User: What is the target, and where does the binder sit?

Target sequence: MDRFNPGSSPVHFTVVLPSSARPARDPDERRRGGAALDIVYIEGFTAQTVIGIDHDELHEPQPVQMDLAIGVPSLRACKTDQIGDTINYAAVRAELHTLLETHKVQLLEALAERIAQWLIDRFGAHWVRVKLCKPAKFDDVAAVGVIIERHCEPIG

Starting binder sequence: GETWEYRDGEHRMRIIRRDYGDLVIVRVELLDRDGDLLVRPNLPLRRGRRARRYMERVVEEAYNLIKENMPELSQSMLDRIWEILMEIVDALAQ

The two are predicted to dock like this:
């Protein structure tokens, strides 16, 4: 039944105390945490997706490869050794396949943007880097693609 | 993405839906009367009739987390949050 996310809690929950009620914390700790990130990586992910605007790309899935880097302020799992306190690689992989099967964009750049925004929304990432490419698109080119970086927008 | 807003005398709420194909992320933001953010659950939902029970469990988890972390919320605020989240589930489970 729960084939979509059988692992840890799916809800990413942020609690922000009001300034007057917040316990006194080292201000350098917050600045340092916001400036320094722990990175969770997925490299060499491969899949098939319909992408591109060339005639032979409009309707047929083609191979794509990607590397993902997901930056968070501090992995709680480094301190707790709990799977619920880290990025669930299995969830990333499974959801990424769903995204690649069901997206509605045509440009590789737009797809990379969607993947980046999804990682930010889904996992609370403060920074993401997405490398997304079409391998062997041309006989004399190993791959063509994009690399994008995105940061979490301030909560307004 | 689609946005909902509600406020009572003490709190303001905003719900934001962002679609990523069949993956849908719903963010709930609860703010105090001064506009400062208090809690922000993000709910990973999924489009599909077969995903309804999964989505209901995600909504229940988020709802319970909100209640645990914001015991001062009015019942009208809690009811509105539940109503909006379940409307989204109903729409996605079509």
């Amino acid at each position: 039944m729960d084939r979509f996310n059988p692992g840890s809690s799916p809800v990413h929950f942020t609690v922000v105390l009001p300034s007057s009620a917040r316990p006194a914390r080292d201000p350098d700790e917050r600045r340092r945490g916001g400036a320094a990130l722990d990175i969770v990586y997925i490299e060499g992910f491969t899949a098939q997706t319909v992408i591109g605007i060339d005639h032979d790309e409009l309707h047929e899935p083609q191979p794509v490869q990607m590397d993902l880097a997901i930056g968070v302020p501090s992995l709680r799992a480094c301190k707790t050794d709990q799977i619920g306190d880290t990025i669930n690689y299995a969830a990333v992989r499974a959801e990424l396949h769903t995204l690649l099967e069901t997206h509605k964009v045509q440009l590789l750049e737009a797809l990379a943007e969607r993947i980046a925004q999804w990682l930010i929304d889904r996992f609370g990432a403060h920074w993401v880097r997405v490398k997304l490419c079409k391998p062997a698109k041309f006989d004399d080119v190993a791959a063509v693609g994009v690399i994008i970086e995105r940061h979490c927008e301030p909560i307004g | 993405g689609e946005t909902w807003e509600y406020r009572d005398g003490e709190h303001r709420m905003r719900i934001i839906r962002r679609d990523y194909g069949d993956l849908v992320i719903v963010r709930v933001e609860l703010l105090d009367r001064d506009g400062d953010l208090l809690v922000r659950p993000n709910l990973p939902l999924r489009r599909g009739r077969r995903a309804r029970r999964y989505m209901e469990r995600v909504v229940e988890e988020a709802y319970n987390l909100i209640k645990e972390n914001m015991p001062e919320l009015s019942q009208s605020m809690l009811d509105r949050i539940w109503e909006i989240l379940m409307e989204i589930v109903d729409a996605l489970a079509q």

Model: The target is dihydroneopterin aldolase from Paraburkholderia. The 94-residue minibinder pairs its fourth strand with the target's strand from His12 to Val16, and also covers a helical surface around target Trp118, Asp121 and Arg122. All structures and outcomes here are computed, not measured.

User: What happens if binder Tyr20 goes to Ile, Arg53 to Leu and Glu61 to Val?

Model: The variant is disfavored by the calculation, and its placement is uncertain. Binder Tyr20 originally hydrogen-bonds to target Gln117 and Asp121, and Glu61 to target Ser9, while Arg53 has no steady partner. The new side chains cannot make those bonds, though no single mutation can be blamed.

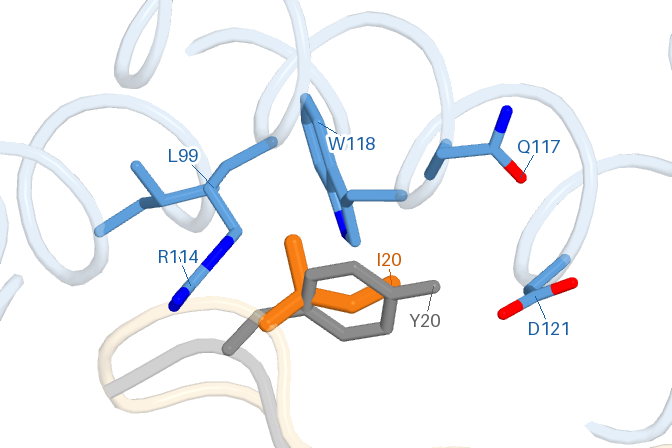
Tyr20 to Ile, laid onto the earlier pose, with the old side chain gray, the new one orange, and target residues including Gln117, Trp118 and Asp121 blue. The close-ups each come from a single predicted structure, whose polar contacts are dashed; only those that persist from model to model count as bonds in the text.

User: What about Asp22 to Arg?

Model: The modelled interaction is about unchanged. This binder loop residue keeps its backbone hydrogen bond to target Thr102 and adds a salt bridge to target Glu101. Some packing elsewhere is lost, perhaps offsetting that, and the mutation is not kept.

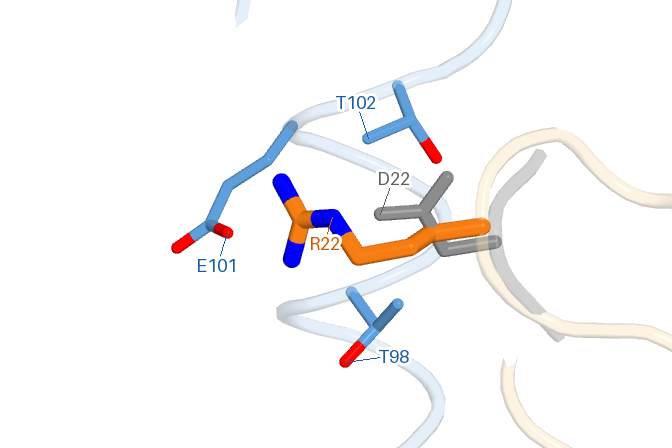
Asp22 to Arg, with target Thr98, Glu101 and Thr102.

User: And Tyr20 to Phe?

Model: It is computed to be roughly neutral, so Tyr stays. The hydrogen bonds disappear, but the ring, on the binder's second strand, still lies against target Gln117, Trp118 and Asp121. That suggests the ring matters more than the hydroxyl.

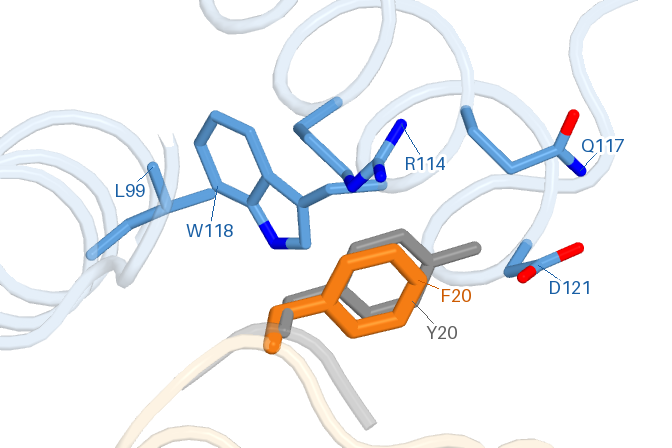
Tyr20 to Phe, with target Leu99, Gln117, Trp118 and Asp121.

User: How does Leu65 to Arg fare?

Model: The modelled interaction gets stronger, and this variant becomes the parent sequence. On the binder's first helix, Leu touches target Val11 and Phe13. Arg keeps the Phe13 contact and forms a salt bridge with target Asp85. Its long chain probably helps by offering both packing and a charged tip.

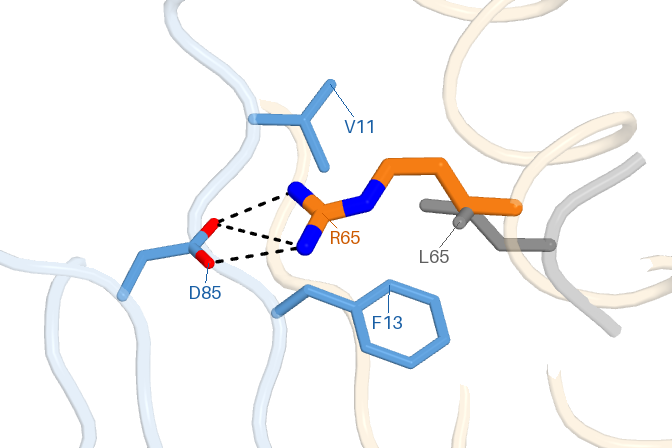
Leu65 to Arg, with target Val11, Phe13 and Asp85.

User: What does Arg27 to Tyr do?

Model: It is strongly disfavored by the calculation, which finds no reliable placement. Arg27, on the binder's third strand, forms a salt bridge with target Asp121. A neutral ring cannot replace that charge pairing, which may explain the loss.

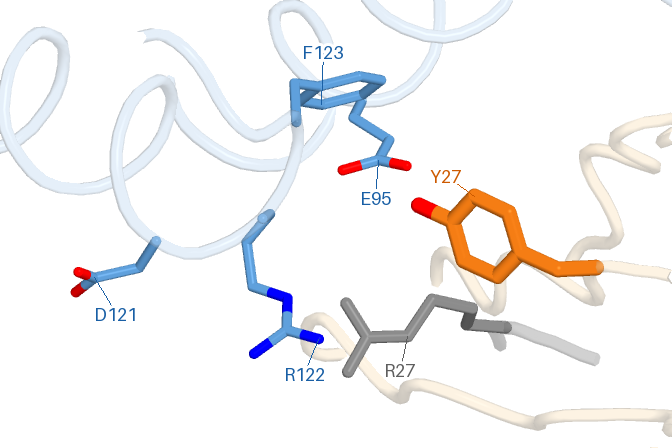
Arg27 to Tyr, with target Asp121, Arg122 and Phe123.

User: And Gly21 to Met?

Model: This is computed to be very unfavorable, leaving the complex poorly defined. The binder's loop glycine only grazes target Thr102 and Arg114, so contacts explain little. The loop may need glycine's flexibility or small size.

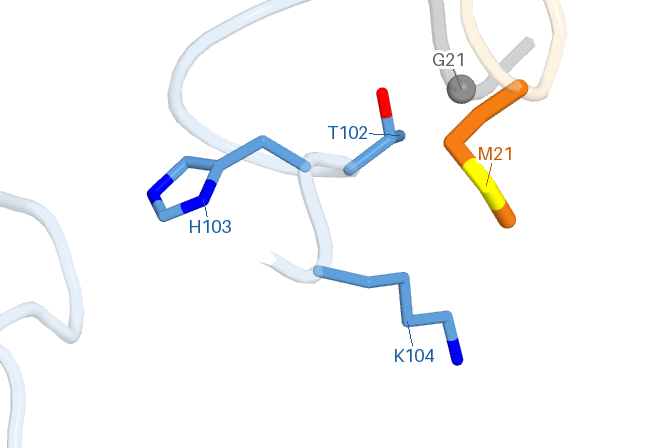
Gly21 to Met, with target Thr102, His103 and Lys104.

User: What about Ile25 to Val, Arg46 to Leu and Glu61 to Asp together?

Model: The calculation favors the variant, and all three enter the parent sequence. Binder Val25 stays against target Asp121 and Arg122 but leaves Trp118. Leu46, on the binder's fourth strand, keeps touching target Phe4 and loses the hydrogen bond to target Thr98. Binder Asp61 retains the bond to target Ser9 with less packing. These contacts don't explain the gain, and no mutation can be credited alone.

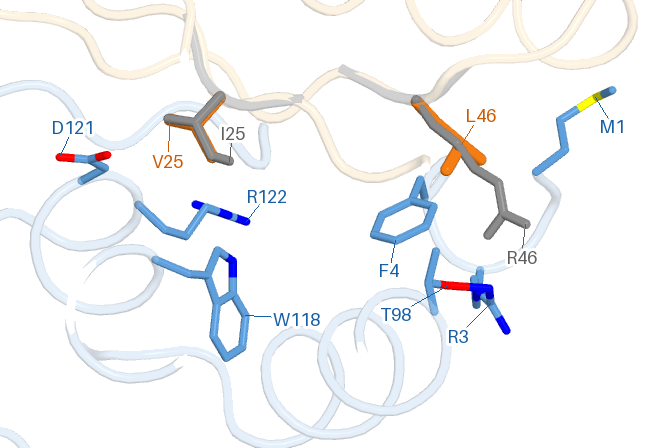
Ile25 to Val and Arg46 to Leu, with target Phe4, Thr98, Trp118, Asp121 and Arg122.

User: How about Asp22 to Tyr, Ala62 to Val and Asn69 to Trp?

Model: The modelled interaction gets much weaker, with no dependable pose. In the parent sequence, Asp22 meets target Thr102, while helix residues Ala62 and Asn69 rest on target Val11 and Phe13. Each replacement is bulkier, so crowding is plausible, but their effects cannot be separated.

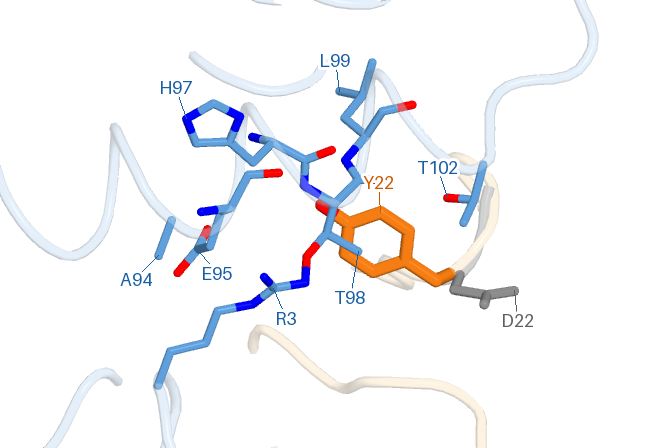
Asp22 to Tyr, laid onto the earlier pose, with target Glu95, Thr98 and Thr102.

User: What happens with Gly21 to Arg?

Model: The calculation strongly disfavors it and cannot place the binder confidently. Glycine here only brushes target Thr102 and His103. Since nonpolar Met and charged Arg fare alike, backbone shape or limited room is a likelier cause than charge.

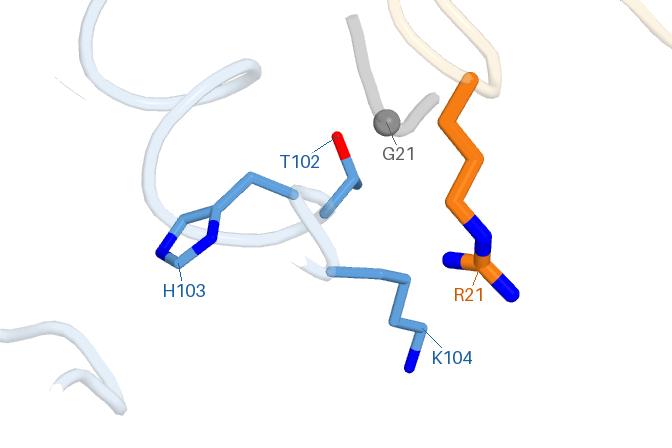
Gly21 to Arg, with target Thr102, His103 and Lys104.

User: And Tyr20 to His, Leu23 to Asn and Asn42 to Glu?

Model: Together they are computed to be highly unfavorable, and the pose is unresolved. Binder Tyr20 and Leu23 both lean on target Trp118, and binder Asn42 pairs its backbone with target His12. More polar side chains may suit that tryptophan poorly, though the new glutamate could also contribute.

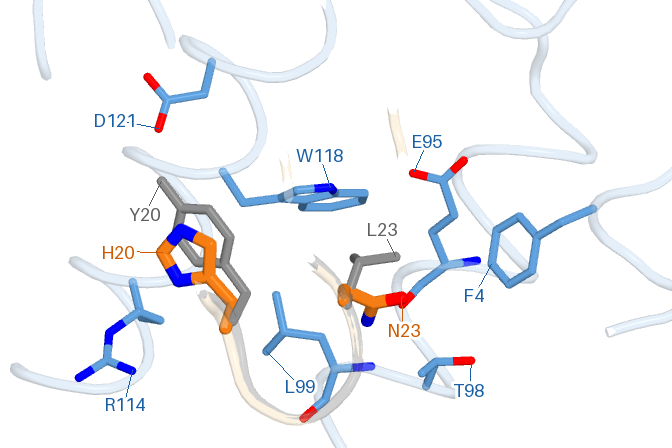
Tyr20 to His and Leu23 to Asn, laid onto the earlier pose, with target Glu95, Leu99, Trp118 and Asp121.

User: What does Asn42 to Ser do?

Model: The modelled interaction gets much stronger, and Ser joins the parent sequence. It keeps the strand pairing with target His12, adds hydrogen bonds to the backbone of target Asp121 and Arg122, and nestles against the latter. Binder Arg40 also gains bonds to the target backbone at Ile120 and Asp121, as does binder Tyr20 at target Trp118. The short hydroxyl side chain may let the sheet settle closer to the target helix.

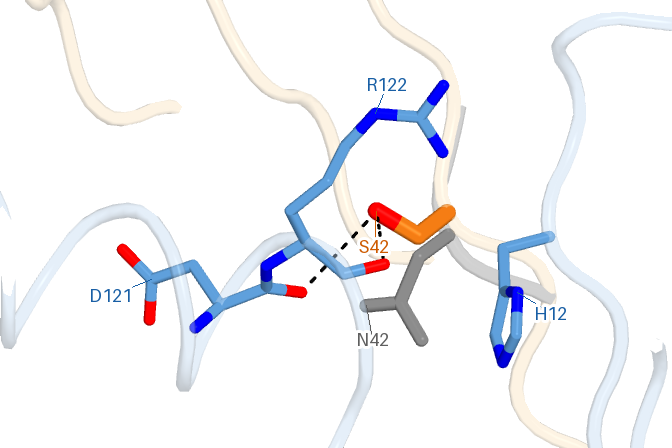
Asn42 to Ser, with target His12, Asp121 and Arg122.

User: What about Tyr20 to His, Asp22 to Glu and Leu46 to Val?

Model: This variant is heavily disfavored by the calculation. Binder His20 still bonds to target Asp121 but loses target Leu99, Arg114 and the bonds to the helix backbone. Binder Glu22 loses the backbone bond to target Thr102, while Val46 touches target Phe4. The binder's Arg27 salt bridge and Arg40 bonds to the helix also vanish. The damage is widespread and cannot be assigned to one mutation.

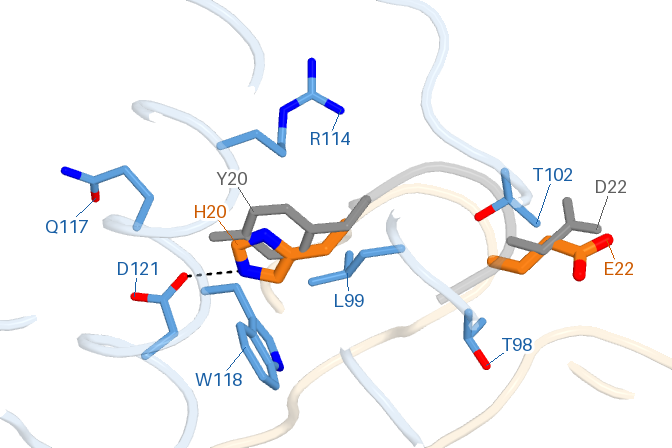
Tyr20 to His and Asp22 to Glu, with target Leu99, Thr102, Arg114, Trp118 and Asp121.

User: And Val39 to Pro?

Model: It is computed to be very unfavorable, without a trustworthy pose. Val39 lies in the binder's pairing strand, against target Phe13 and Val15. Proline lacks an amide hydrogen and restricts the backbone, so it probably distorts that strand.

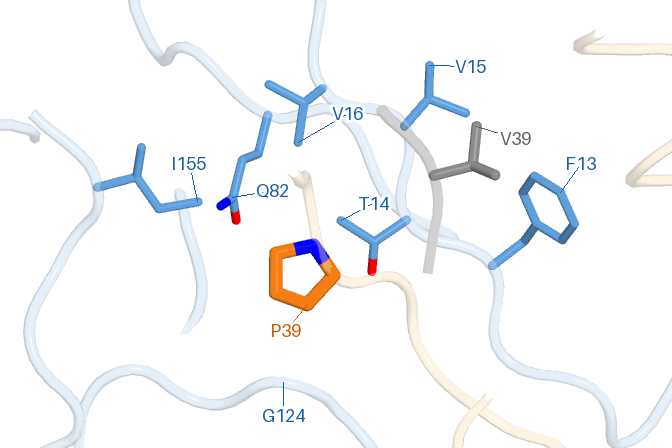
Val39 to Pro, laid onto the earlier pose, with target Phe13, Thr14, Val15 and Val16.

User: How does Leu46 to Ser fare?

Model: The modelled interaction becomes far weaker. In the parent sequence, Leu46 now only skims target Thr98, and Ser has no stable contact, so the interface hardly explains the drop. Leucine may instead support the binder's own fold.

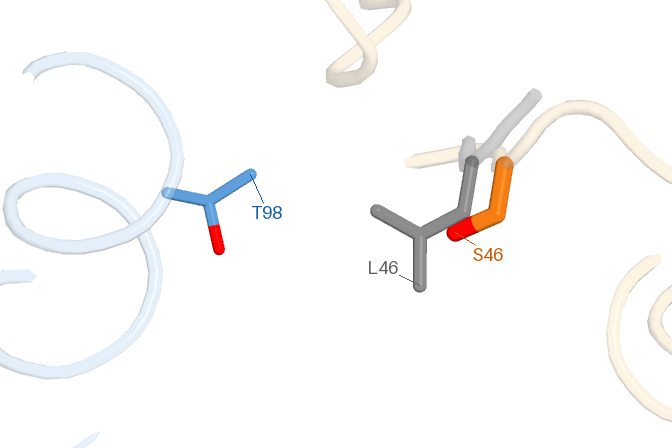
Leu46 to Ser, with target Thr98.

User: What about Val25 to Tyr?

Model: The calculation strongly disfavors it, and the binder's position is uncertain. Val25, on the binder's third strand, fits against target Asp121 and Arg122. A space that accepts Ile or Val is probably too tight for an aromatic ring.

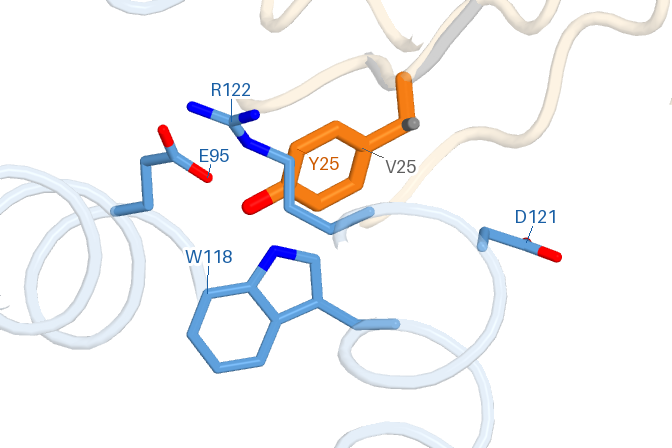
Val25 to Tyr, laid onto the earlier pose, with target Glu95, Trp118, Asp121 and Arg122.

User: Which design comes out best overall?

Model: The one carrying Ile25 to Val, Asn42 to Ser, Arg46 to Leu, Glu61 to Asp and Leu65 to Arg. Its modelled interaction is much stronger than the starting design's, and its interface is confidently predicted.

Final binder sequence: GETWEYRDGEHRMRIIRRDYGDLVVVRVELLDRDGDLLVRPSLPLLRGRRARRYMERVVEDAYNRIKENMPELSQSMLDRIWEILMEIVDALAQ

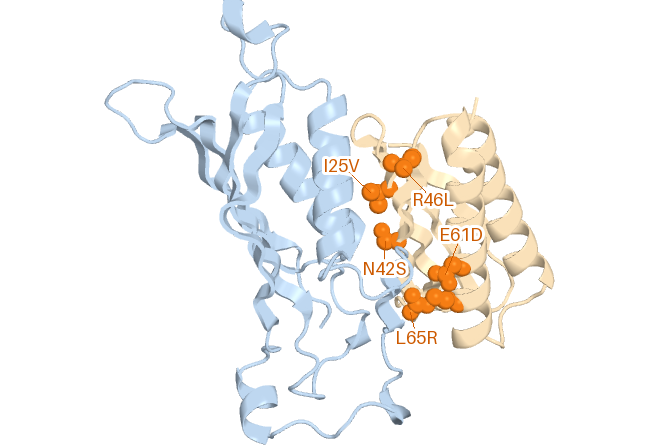
The final complex, with the target pale blue, the binder pale orange and side chains that differ from the start as orange spheres.

User: So what does this target want from a binder?

Model: The predictions favor a regular binder strand whose positions 38, 40 and 42 pair with target Val16, Thr14 and His12. Along it, they favor nonpolar Val39 and a small hydrogen-bonding Ser42 that reaches the target helix's backbone.

Against that helix, they favor an aromatic Tyr or Phe at binder position 20, a compact aliphatic residue at 25, and Arg27, which joins binder Arg18 in pairing with target Asp121. The binder's own helix covers target Val11 and Phe13, with Arg preferred at 65 to reach target Asp85.

In the binder, the predictions argue against long side chains replacing Gly21, a bulky ring at 25, Tyr in place of the charge at 27, proline at 39, and Ser in place of Leu46. Positions 21 and 46 show that a residue can matter greatly while scarcely meeting the target.